User: The target is the probable chemoreceptor glutamine deamidase CheD, from Bacillota. The binder is a minibinder of 81 residues.
Target sequence: MDVLQVKIADLQAARNSGLLITVGLGSCLGVSLYDAQNKVAGLAHILLADSKPFKENGRFGNPAKFVDTAIPLLMKKMTALGGIPEKFVAKIAGGSQIFYSANNLSNIGEKNIKAARKILDFYQVPIVGEDVGGNYGRTMRLFVNSGRVLISTAGKGEREI
Starting binder sequence: QERYERSRDARDAFEQAMAIFTDAYAPYIIYGDDDERAKEFRKLFREFKSAVKKGNFEKLAKLLKELQKLIKEIAEARKSQ
Structures and binding changes alike are computed here, not measured at the bench. In the first round, three helix 1 substitutions are made together on the starting design, which serves as the template: Ala19→Asn, Ala26→Met and Ile30→Lys. Judge this variant: is binding to the target predicted to drop?

Advisor: Yes, it is predicted to drop, so the template stays as it is. The contacts can't say why. Neither the starting design nor the variant is placed on the target with any confidence, so there is no trustworthy interface to compare, and no single substitution can be blamed.

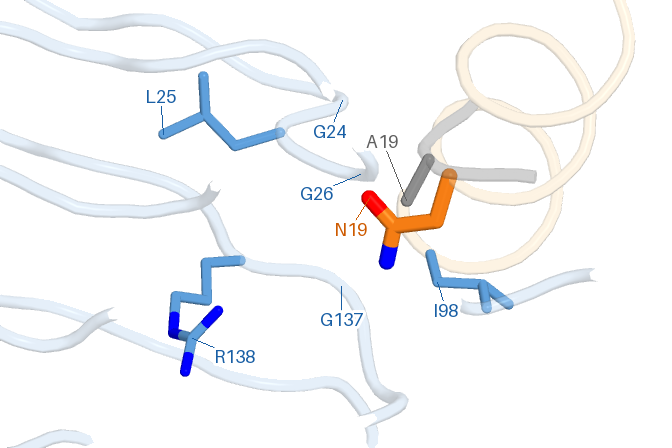
Ala19→Asn, with the target's Gly24, Leu25, Gly26, Ile98, Gly137 and Arg138 drawn; the old side chain is gray, the new one orange and the target blue. Each close-up shows one of several predicted models, with close polar atoms joined by dashes; only those that persist from model to model count as bonds in the text.

User: The next round makes Pro27→Ile and Ile30→Glu in helix 1, and Lys72→Gly in helix 3. Is this combination predicted to strengthen binding?

Advisor: Yes, likely, and all three are carried forward. The binder now has a predicted footing on the target. Ile27 rests against the target's Phe99 and Ile108, a greasy side chain meeting greasy partners, which plausibly helps. Glu30 lies against the target's Leu48, while Gly72 makes no lasting contact. The three arrive together, so none earns the credit alone.

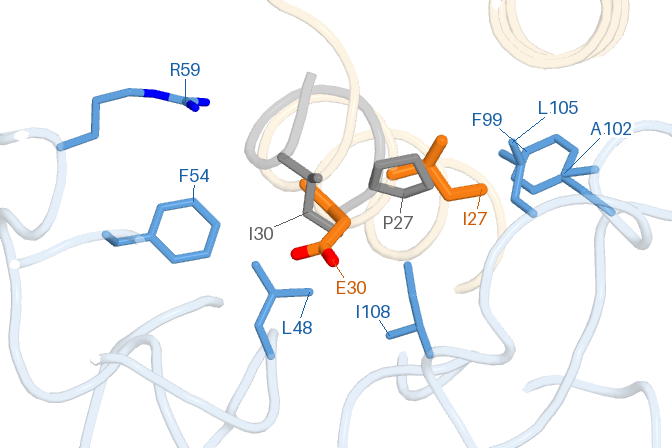
Pro27→Ile and Ile30→Glu, with the target's Leu48, Phe54, Arg59, Phe99, Ala102, Leu105 and Ile108 drawn.

User: On that updated template, Arg3→Phe in the N-terminal loop is paired with Asp23→Glu in helix 1. Is the variant predicted to bind more tightly or more loosely than the template?

Advisor: More tightly, by the prediction, and both substitutions join the template. Position 3 has no steady target contact before or after. At position 23, Asp hydrogen-bonds to Ser27 of the target, through both its side chain and its backbone. Glu keeps the bond to the backbone of Ser27 and adds others to the backbone of Ile98 and Phe99. The longer acidic side chain probably reaches more of this loop, though the pairing leaves its share of the gain unproven. Nearby, the binder's Ile20 gains contact with the target's Ile98, while its Tyr31 loses Ser106.

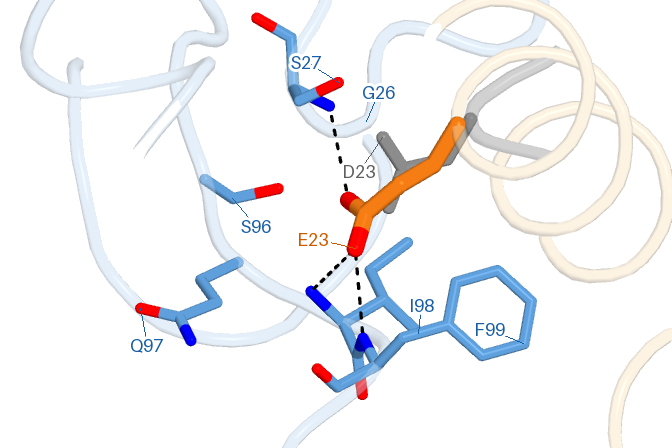
Asp23→Glu, with the target's Gly26, Ser27, Ser96, Gln97, Ile98 and Phe99 drawn.

User: Now a lone substitution in helix 1, Thr22→Asp. Does this variant lose predicted affinity for the target?

Advisor: No, it is predicted to gain affinity, and Asp22 enters the template. Thr22 touches the target's Ile8 and hydrogen-bonds to the backbone of Gly24. Asp22 gives up that bond but forms new ones to the backbone of Gly26 and Cys28 and to the side chain of His45, and it also packs against Leu25, Gly26 and Cys28. A compact, charged side chain seems well matched to this polar pocket. Because the substitution is made alone, the predicted improvement can be credited to it.

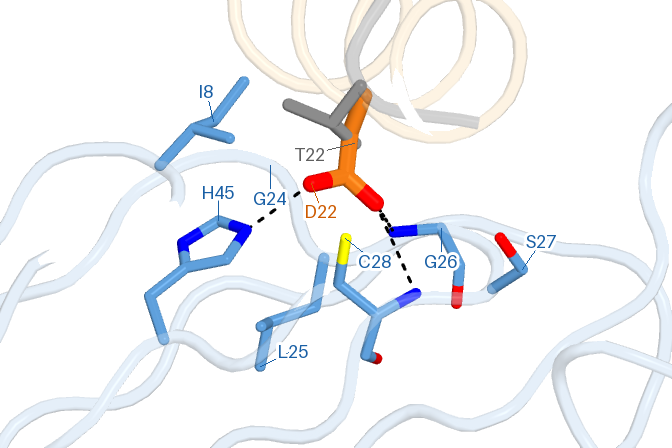
Thr22→Asp, with the target's Ile8, Gly24, Leu25, Gly26, Ser27, Cys28 and His45 drawn.

User: Next, Ala26→Lys alone, in helix 1. Is it predicted to help or hurt?

Advisor: It hurts, by a large margin, so Ala26 stays. In the template, Ala26 sits against the target's Leu47. With Lys there, the binder is no longer placed with confidence, so its new contacts can't be read. A likely reason is that a long, charged side chain fits poorly where a small, nonpolar one had met a leucine.

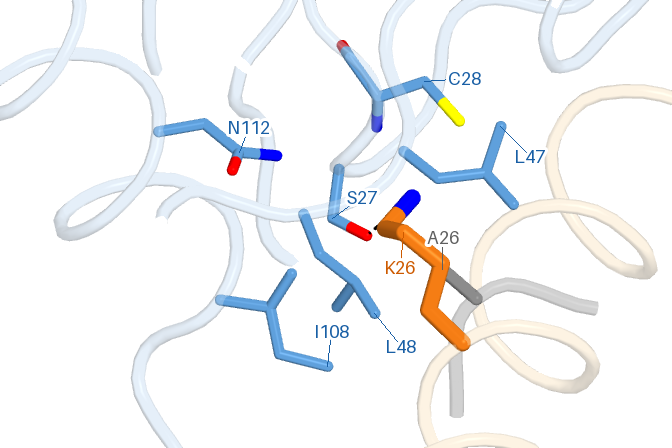
Ala26→Lys, with the target's Ser27, Cys28, Leu47, Leu48, Ile108 and Asn112 drawn.

User: This round moves to the far end of helix 3, with Lys79→Tyr. Judge the variant: does predicted binding drop?

Advisor: Yes, it drops sharply, and Lys79 is kept. Lys79 makes only faint contact with the target's Asn104, whereas Tyr79 presses against it more fully. The local contact grows while the prediction gets much worse, so the listed contacts don't explain this result.

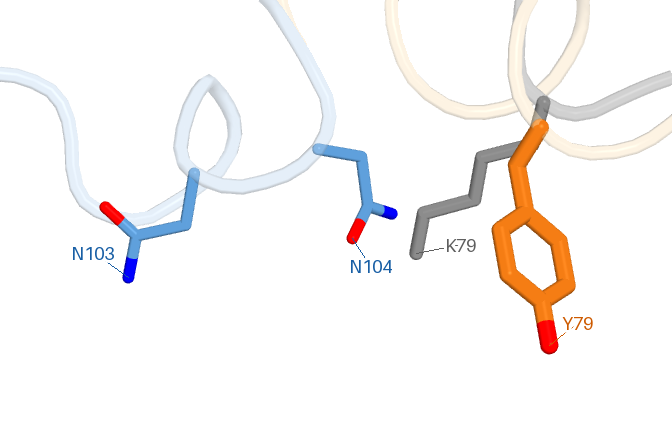
Lys79→Tyr, with the target's Asn103 and Asn104 drawn.

User: Ile20→Ala in helix 1 comes next. Is it predicted to strengthen binding?

Advisor: No, it is probably neutral, and the template keeps Ile20. Both side chains pack against the target's Phe99, though the binder's Glu23 loses its hydrogen bond to the backbone of Ser27 in the variant. The extra bulk of Ile at this position appears to matter little.

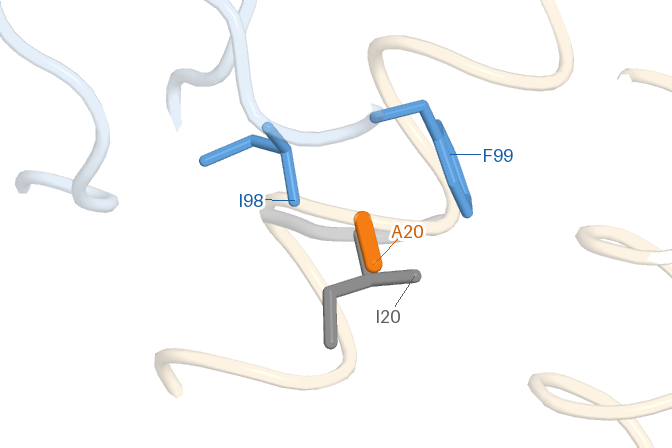
Ile20→Ala, with the target's Ile98 and Phe99 drawn.

User: Position 26 again, this time Ala26→Pro. Is predicted binding tighter or looser than the template's?

Advisor: Looser, so Ala26 remains. Pro26 actually touches more of the target: Cys28, Leu48 and Ile108 as well as Leu47. But contacts are lost elsewhere along the helix, including Glu15's hydrogen bond to Thr139, Glu23's to the backbone of Ser27, and Ile29's packing on Leu47. Proline tends to disturb helices, which may be why neighbouring contacts suffer.

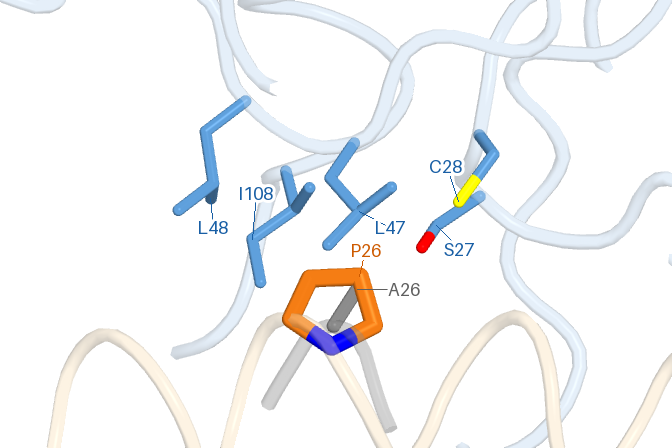
Ala26→Pro, with the target's Ser27, Cys28, Leu47, Leu48 and Ile108 drawn.

User: Three substitutions together now: Glu5→Asn in the N-terminal loop, with Glu15→Val and Gln16→Ile in helix 1. Does the variant lose predicted affinity?

Advisor: Yes, a great deal of it, and none of the three is kept. Glu15 packs on the target's Val23, hydrogen-bonds to Thr139 and forms a salt bridge with Arg141. Val15 only grazes Val23, Gly24 and Thr139. Gln16 trades a hydrogen bond to the backbone of Gly137 for packing on Ala154. Position 5 has no steady contact either way. Losing polar partners, above all a charge pair, is a plausible cause, but the substitutions can't be separated.

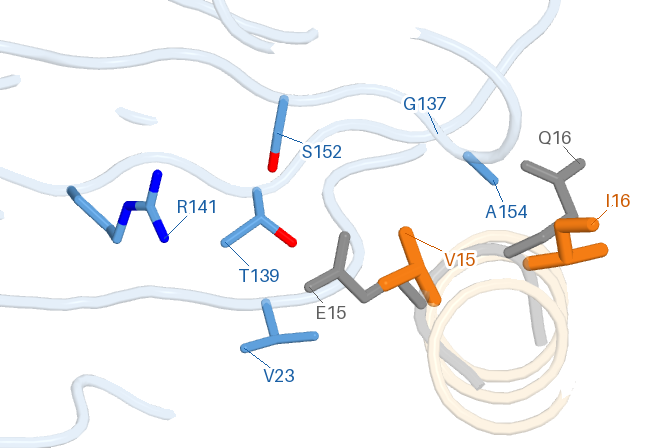
Glu15→Val and Gln16→Ile, with the target's Val23, Gly137, Thr139, Arg141, Ser152 and Ala154 drawn.

User: What about Glu15→Ala together with Glu23→Ile, both in helix 1? Are they predicted to help or hurt?

Advisor: They hurt badly, and both glutamates stay. Ala15 loses the salt bridge with Arg141 and the hydrogen bond to Thr139, keeping only light touches on Gly24 and Thr139. Ile23 still packs against the target's Ser27, Ile98 and Phe99, but it can't replace Glu23's hydrogen bonds to their backbone. Swapping acidic side chains for nonpolar ones probably costs those polar contacts, though how much each position contributes is unknown.

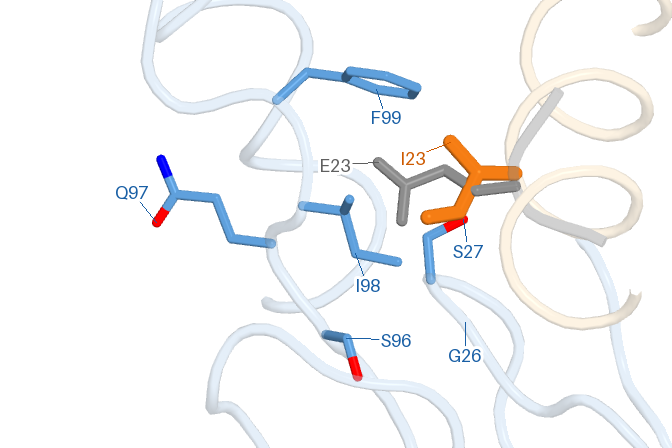
Glu23→Ile, with the target's Gly26, Ser27, Ser96, Gln97, Ile98 and Phe99 drawn.

User: The next set is Glu15→Gln and Ala24→Arg in helix 1, plus Lys79→Asp in helix 3. Judge it: does predicted binding drop?

Advisor: Yes, steeply, so the template is unchanged. Gln15 keeps a hydrogen bond to the target's Thr139 and gains others to the backbone of Ser152 and Ala154, but, being uncharged, it can't hold the salt bridge with Arg141. Arg24 loses Ala24's packing on Phe99. Asp79 has only a faint touch on Ala102. Even a new salt bridge between the binder's Glu30 and the target's Lys111 doesn't rescue the variant. Which substitution does the most harm can't be told.

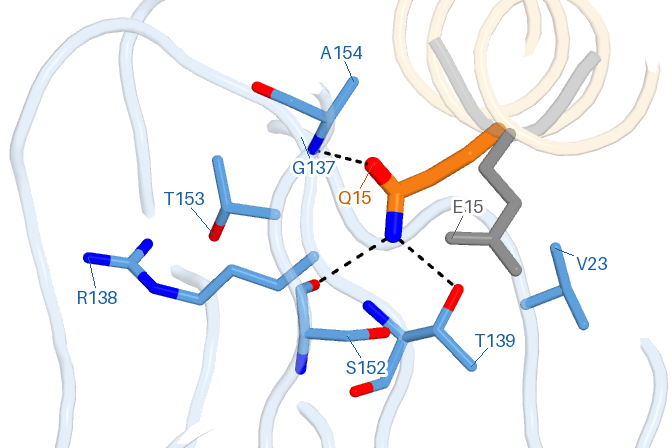
Glu15→Gln, with the target's Val23, Gly137, Arg138, Thr139, Ser152, Thr153 and Ala154 drawn.

User: Staying in helix 1, Asp22→Glu is combined with Glu30→Leu. Is the pair predicted to strengthen binding?

Advisor: No, it probably weakens it, and neither is adopted. Glu22 keeps its hydrogen bonds to His45 and to the backbone of Gly26 and Cys28, and adds one to the backbone of Ser27, but it no longer packs on Leu25 or Gly26. Leu30 gains Phe54 and Ile108 alongside Leu48. Meanwhile, Ile29 loses Leu47 and Glu23 loses its bond to the backbone of Ser27. The longer acid may fit the pocket less snugly, but the pairing leaves that open.

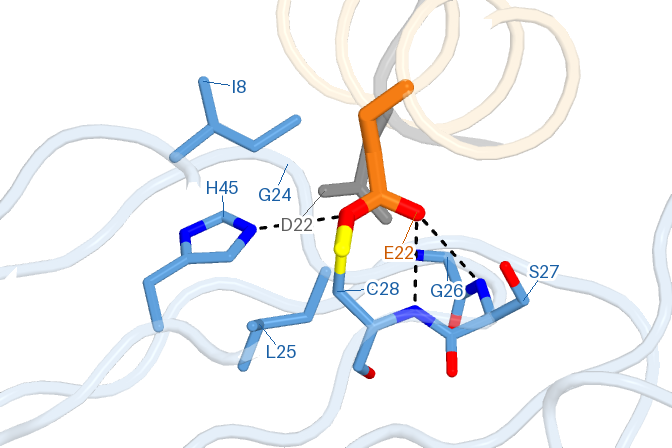
Asp22→Glu, with the target's Ile8, Gly24, Leu25, Gly26, Ser27, Cys28 and His45 drawn.

User: A single substitution next, Ala19→Gln in helix 1. Is the variant predicted to bind more tightly or more loosely than the template?

Advisor: More loosely, so Ala19 stays. Gln19 keeps Ala19's contact with the target's Gly24, and it adds packing on Gly137 and a hydrogen bond to that residue's backbone. Against that, three of the binder's other hydrogen bonds disappear: Asp12 to the backbone of Gly155, Glu15 to Thr139, and Glu23 to the backbone of Ser27. The larger side chain may unsettle the helix's fit here.

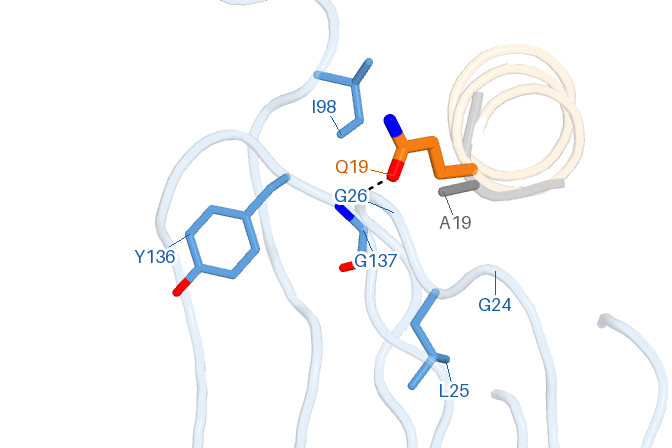
Ala19→Gln, with the target's Gly24, Leu25, Gly26, Ile98, Tyr136 and Gly137 drawn.

User: Asp22→Glu returns, now alongside Ala75→Ser in helix 3. Does this variant lose predicted affinity?

Advisor: Yes, and the loss is large; the template keeps Asp22 and Ala75. This time Glu22 loses the hydrogen bond to His45 as well as its packing on Leu25 and Gly26. Ser75 swaps packing on the target's Ala102 for hydrogen bonds to Asn104, from both its side chain and its own backbone. The extra length of Glu is again a possible culprit, but the two effects aren't isolated.

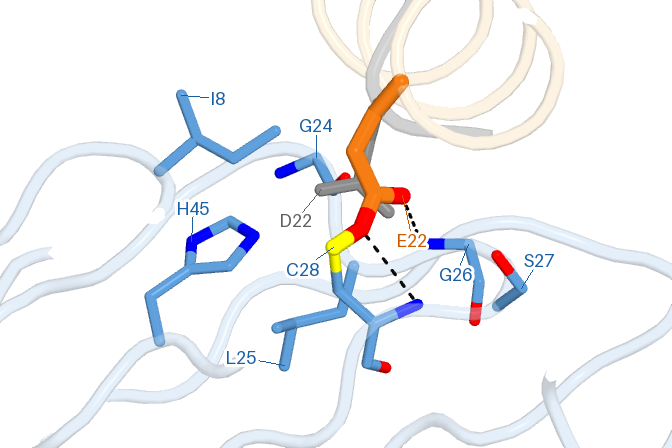
Asp22→Glu in the round with Ala75→Ser, with the target's Ile8, Gly24, Leu25, Gly26, Ser27, Cys28 and His45 drawn.

User: Now Glu23→Phe and Ala26→Val in helix 1, with Arg78→His in helix 3. Are they predicted to help or hurt?

Advisor: They hurt, severely, and all three are dropped. The whole binder shifts on the target. Phe23 ends up against Ile8, Gly24 and His45, without any of Glu23's hydrogen bonds, while Val26 moves from Leu47 to Gly24 and Gly137. His78 loses Arg78's packing on Leu105. A bulky aromatic can't stand in for an acid's polar contacts, which may contribute, but the shift blurs any side-by-side comparison.

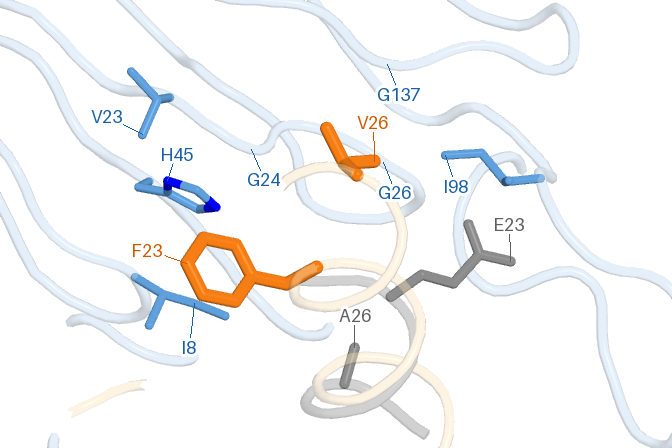
Glu23→Phe and Ala26→Val, with the target's Ile8, Val23, Gly24, Gly26, His45, Ile98 and Gly137 drawn.

User: Ala26→Met now gets a round to itself. Judge the variant: does predicted binding drop?

Advisor: Yes, by a wide margin, and Ala26 holds its place. Met26 covers more of the target, reaching Cys28, Leu48 and Ile108 besides Leu47, and Glu30 gains a salt bridge with Lys111. Yet Asp22 loses its hydrogen bond to His45 and its packing on Leu25 and Gly26. The larger side chain probably crowds this spot at its neighbour's expense.

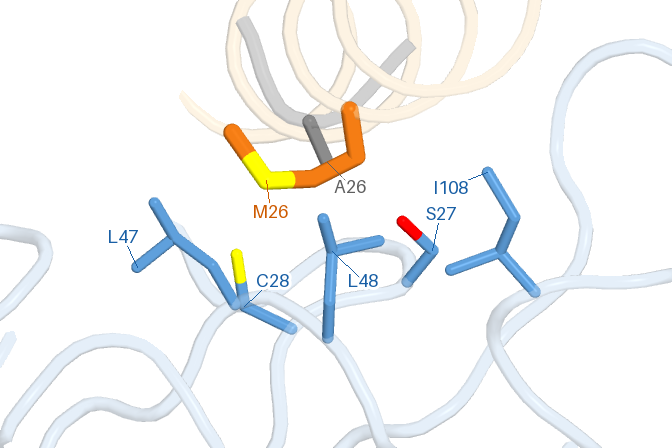
Ala26→Met, with the target's Ser27, Cys28, Leu47, Leu48 and Ile108 drawn.

User: Next come Ala26→Ile and Glu30→Leu in helix 1, with Gln68→Leu in helix 3. Is this set predicted to strengthen binding?

Advisor: No, it probably weakens it considerably, so the template stands. Ile26 and Leu30 both gain contact with the target's Ile108, and Leu68 packs on Phe99 just as Gln68 did. Asp22, however, again loses Leu25 and Gly26. Added greasy surface doesn't pay off here, perhaps because bulk at position 26 crowds Asp22, though the three changes can't be untangled.

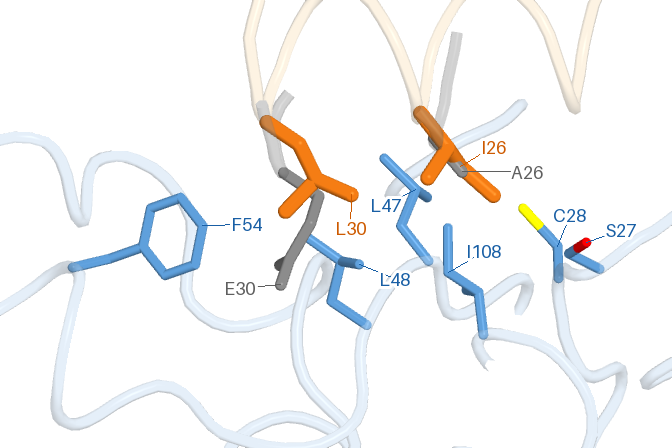
Ala26→Ile and Glu30→Leu, with the target's Ser27, Cys28, Leu47, Leu48, Phe54 and Ile108 drawn.

User: This round has one substitution in helix 3, Leu64→Lys. Is predicted binding tighter or looser than the template's?

Advisor: Tighter, according to the prediction, and Lys64 joins the template. Leu64 has no steady target contact, whereas Lys64 packs against Phe99. Nearby, Gln68 gains a hydrogen bond to the backbone of Tyr100, and Ala75 gains one from its own backbone to Asn103. A long, positively charged side chain can sit favourably against an aromatic ring, which may be what helps.

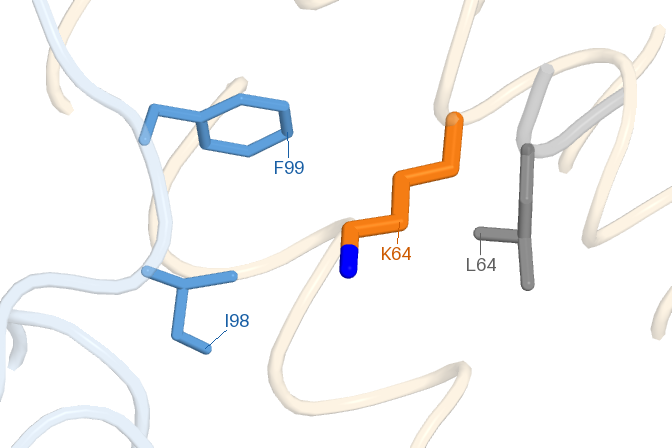
Leu64→Lys, with the target's Ile98 and Phe99 drawn.

User: Which design is the overall best, and what does it carry?

Advisor: It is the template with Lys64 added, predicted to bind far better than the starting design. Its changes are Arg3→Phe, Thr22→Asp, Asp23→Glu, Pro27→Ile, Ile30→Glu, Leu64→Lys and Lys72→Gly.
Final binder sequence: QEFYERSRDARDAFEQAMAIFDEAYAIYIEYGDDDERAKEFRKLFREFKSAVKKGNFEKLAKLKKELQKLIGEIAEARKSQ

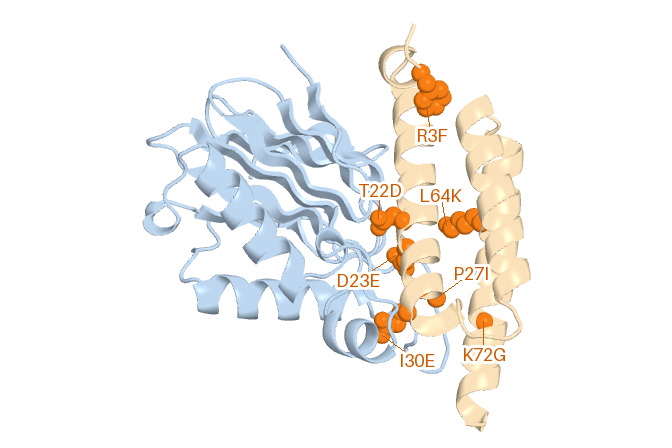
The whole final complex, with the target pale blue, the binder pale orange and the side chains that differ from the start shown as orange spheres.

User: So what does this target want from a binder?

Advisor: The predictions favor a helix 1 that combines precise acidic contacts with small or greasy packing, backed by helix 3.

Position 22 carries much of the interface. Asp there bonds to His45 and to the backbone of Gly26, Ser27 and Cys28 of the target. It beats Thr in a clean comparison, while Glu does worse in both combinations tried. At position 23, Glu is favored for its hydrogen bonds to the backbone of Ser27, Ile98 and Phe99; Ile and Phe fare badly there, though always in company. Glu also looks preferable at position 15, with the same caveat. Its contacts with Thr139 and Arg141 are absent from the final model, where it only packs on Val23.

Position 26 wants to stay small. Lys, Pro and Met each weaken predicted binding on their own, and the sets containing Val or Ile also fail, so more contact there isn't better. Ala also beats Gln at position 19. Position 20 tolerates either Ile or Ala.

The target's Phe99 offers a broad greasy surface, met by Ile20, Ala24 and Ile27 from helix 1 and by Lys64, Leu67, Gln68 and Ile71 from helix 3. Lys64 is the best-supported choice among these, since it is tested alone. Ile27 and Glu30 arrive together, so their separate worth is unsettled. At position 79, Lys is favored over Tyr, for reasons the contacts don't reveal.

What to avoid, then, is bulk at position 26, the loss of acids that hold polar partners, and the assumption that one more contact means a better prediction.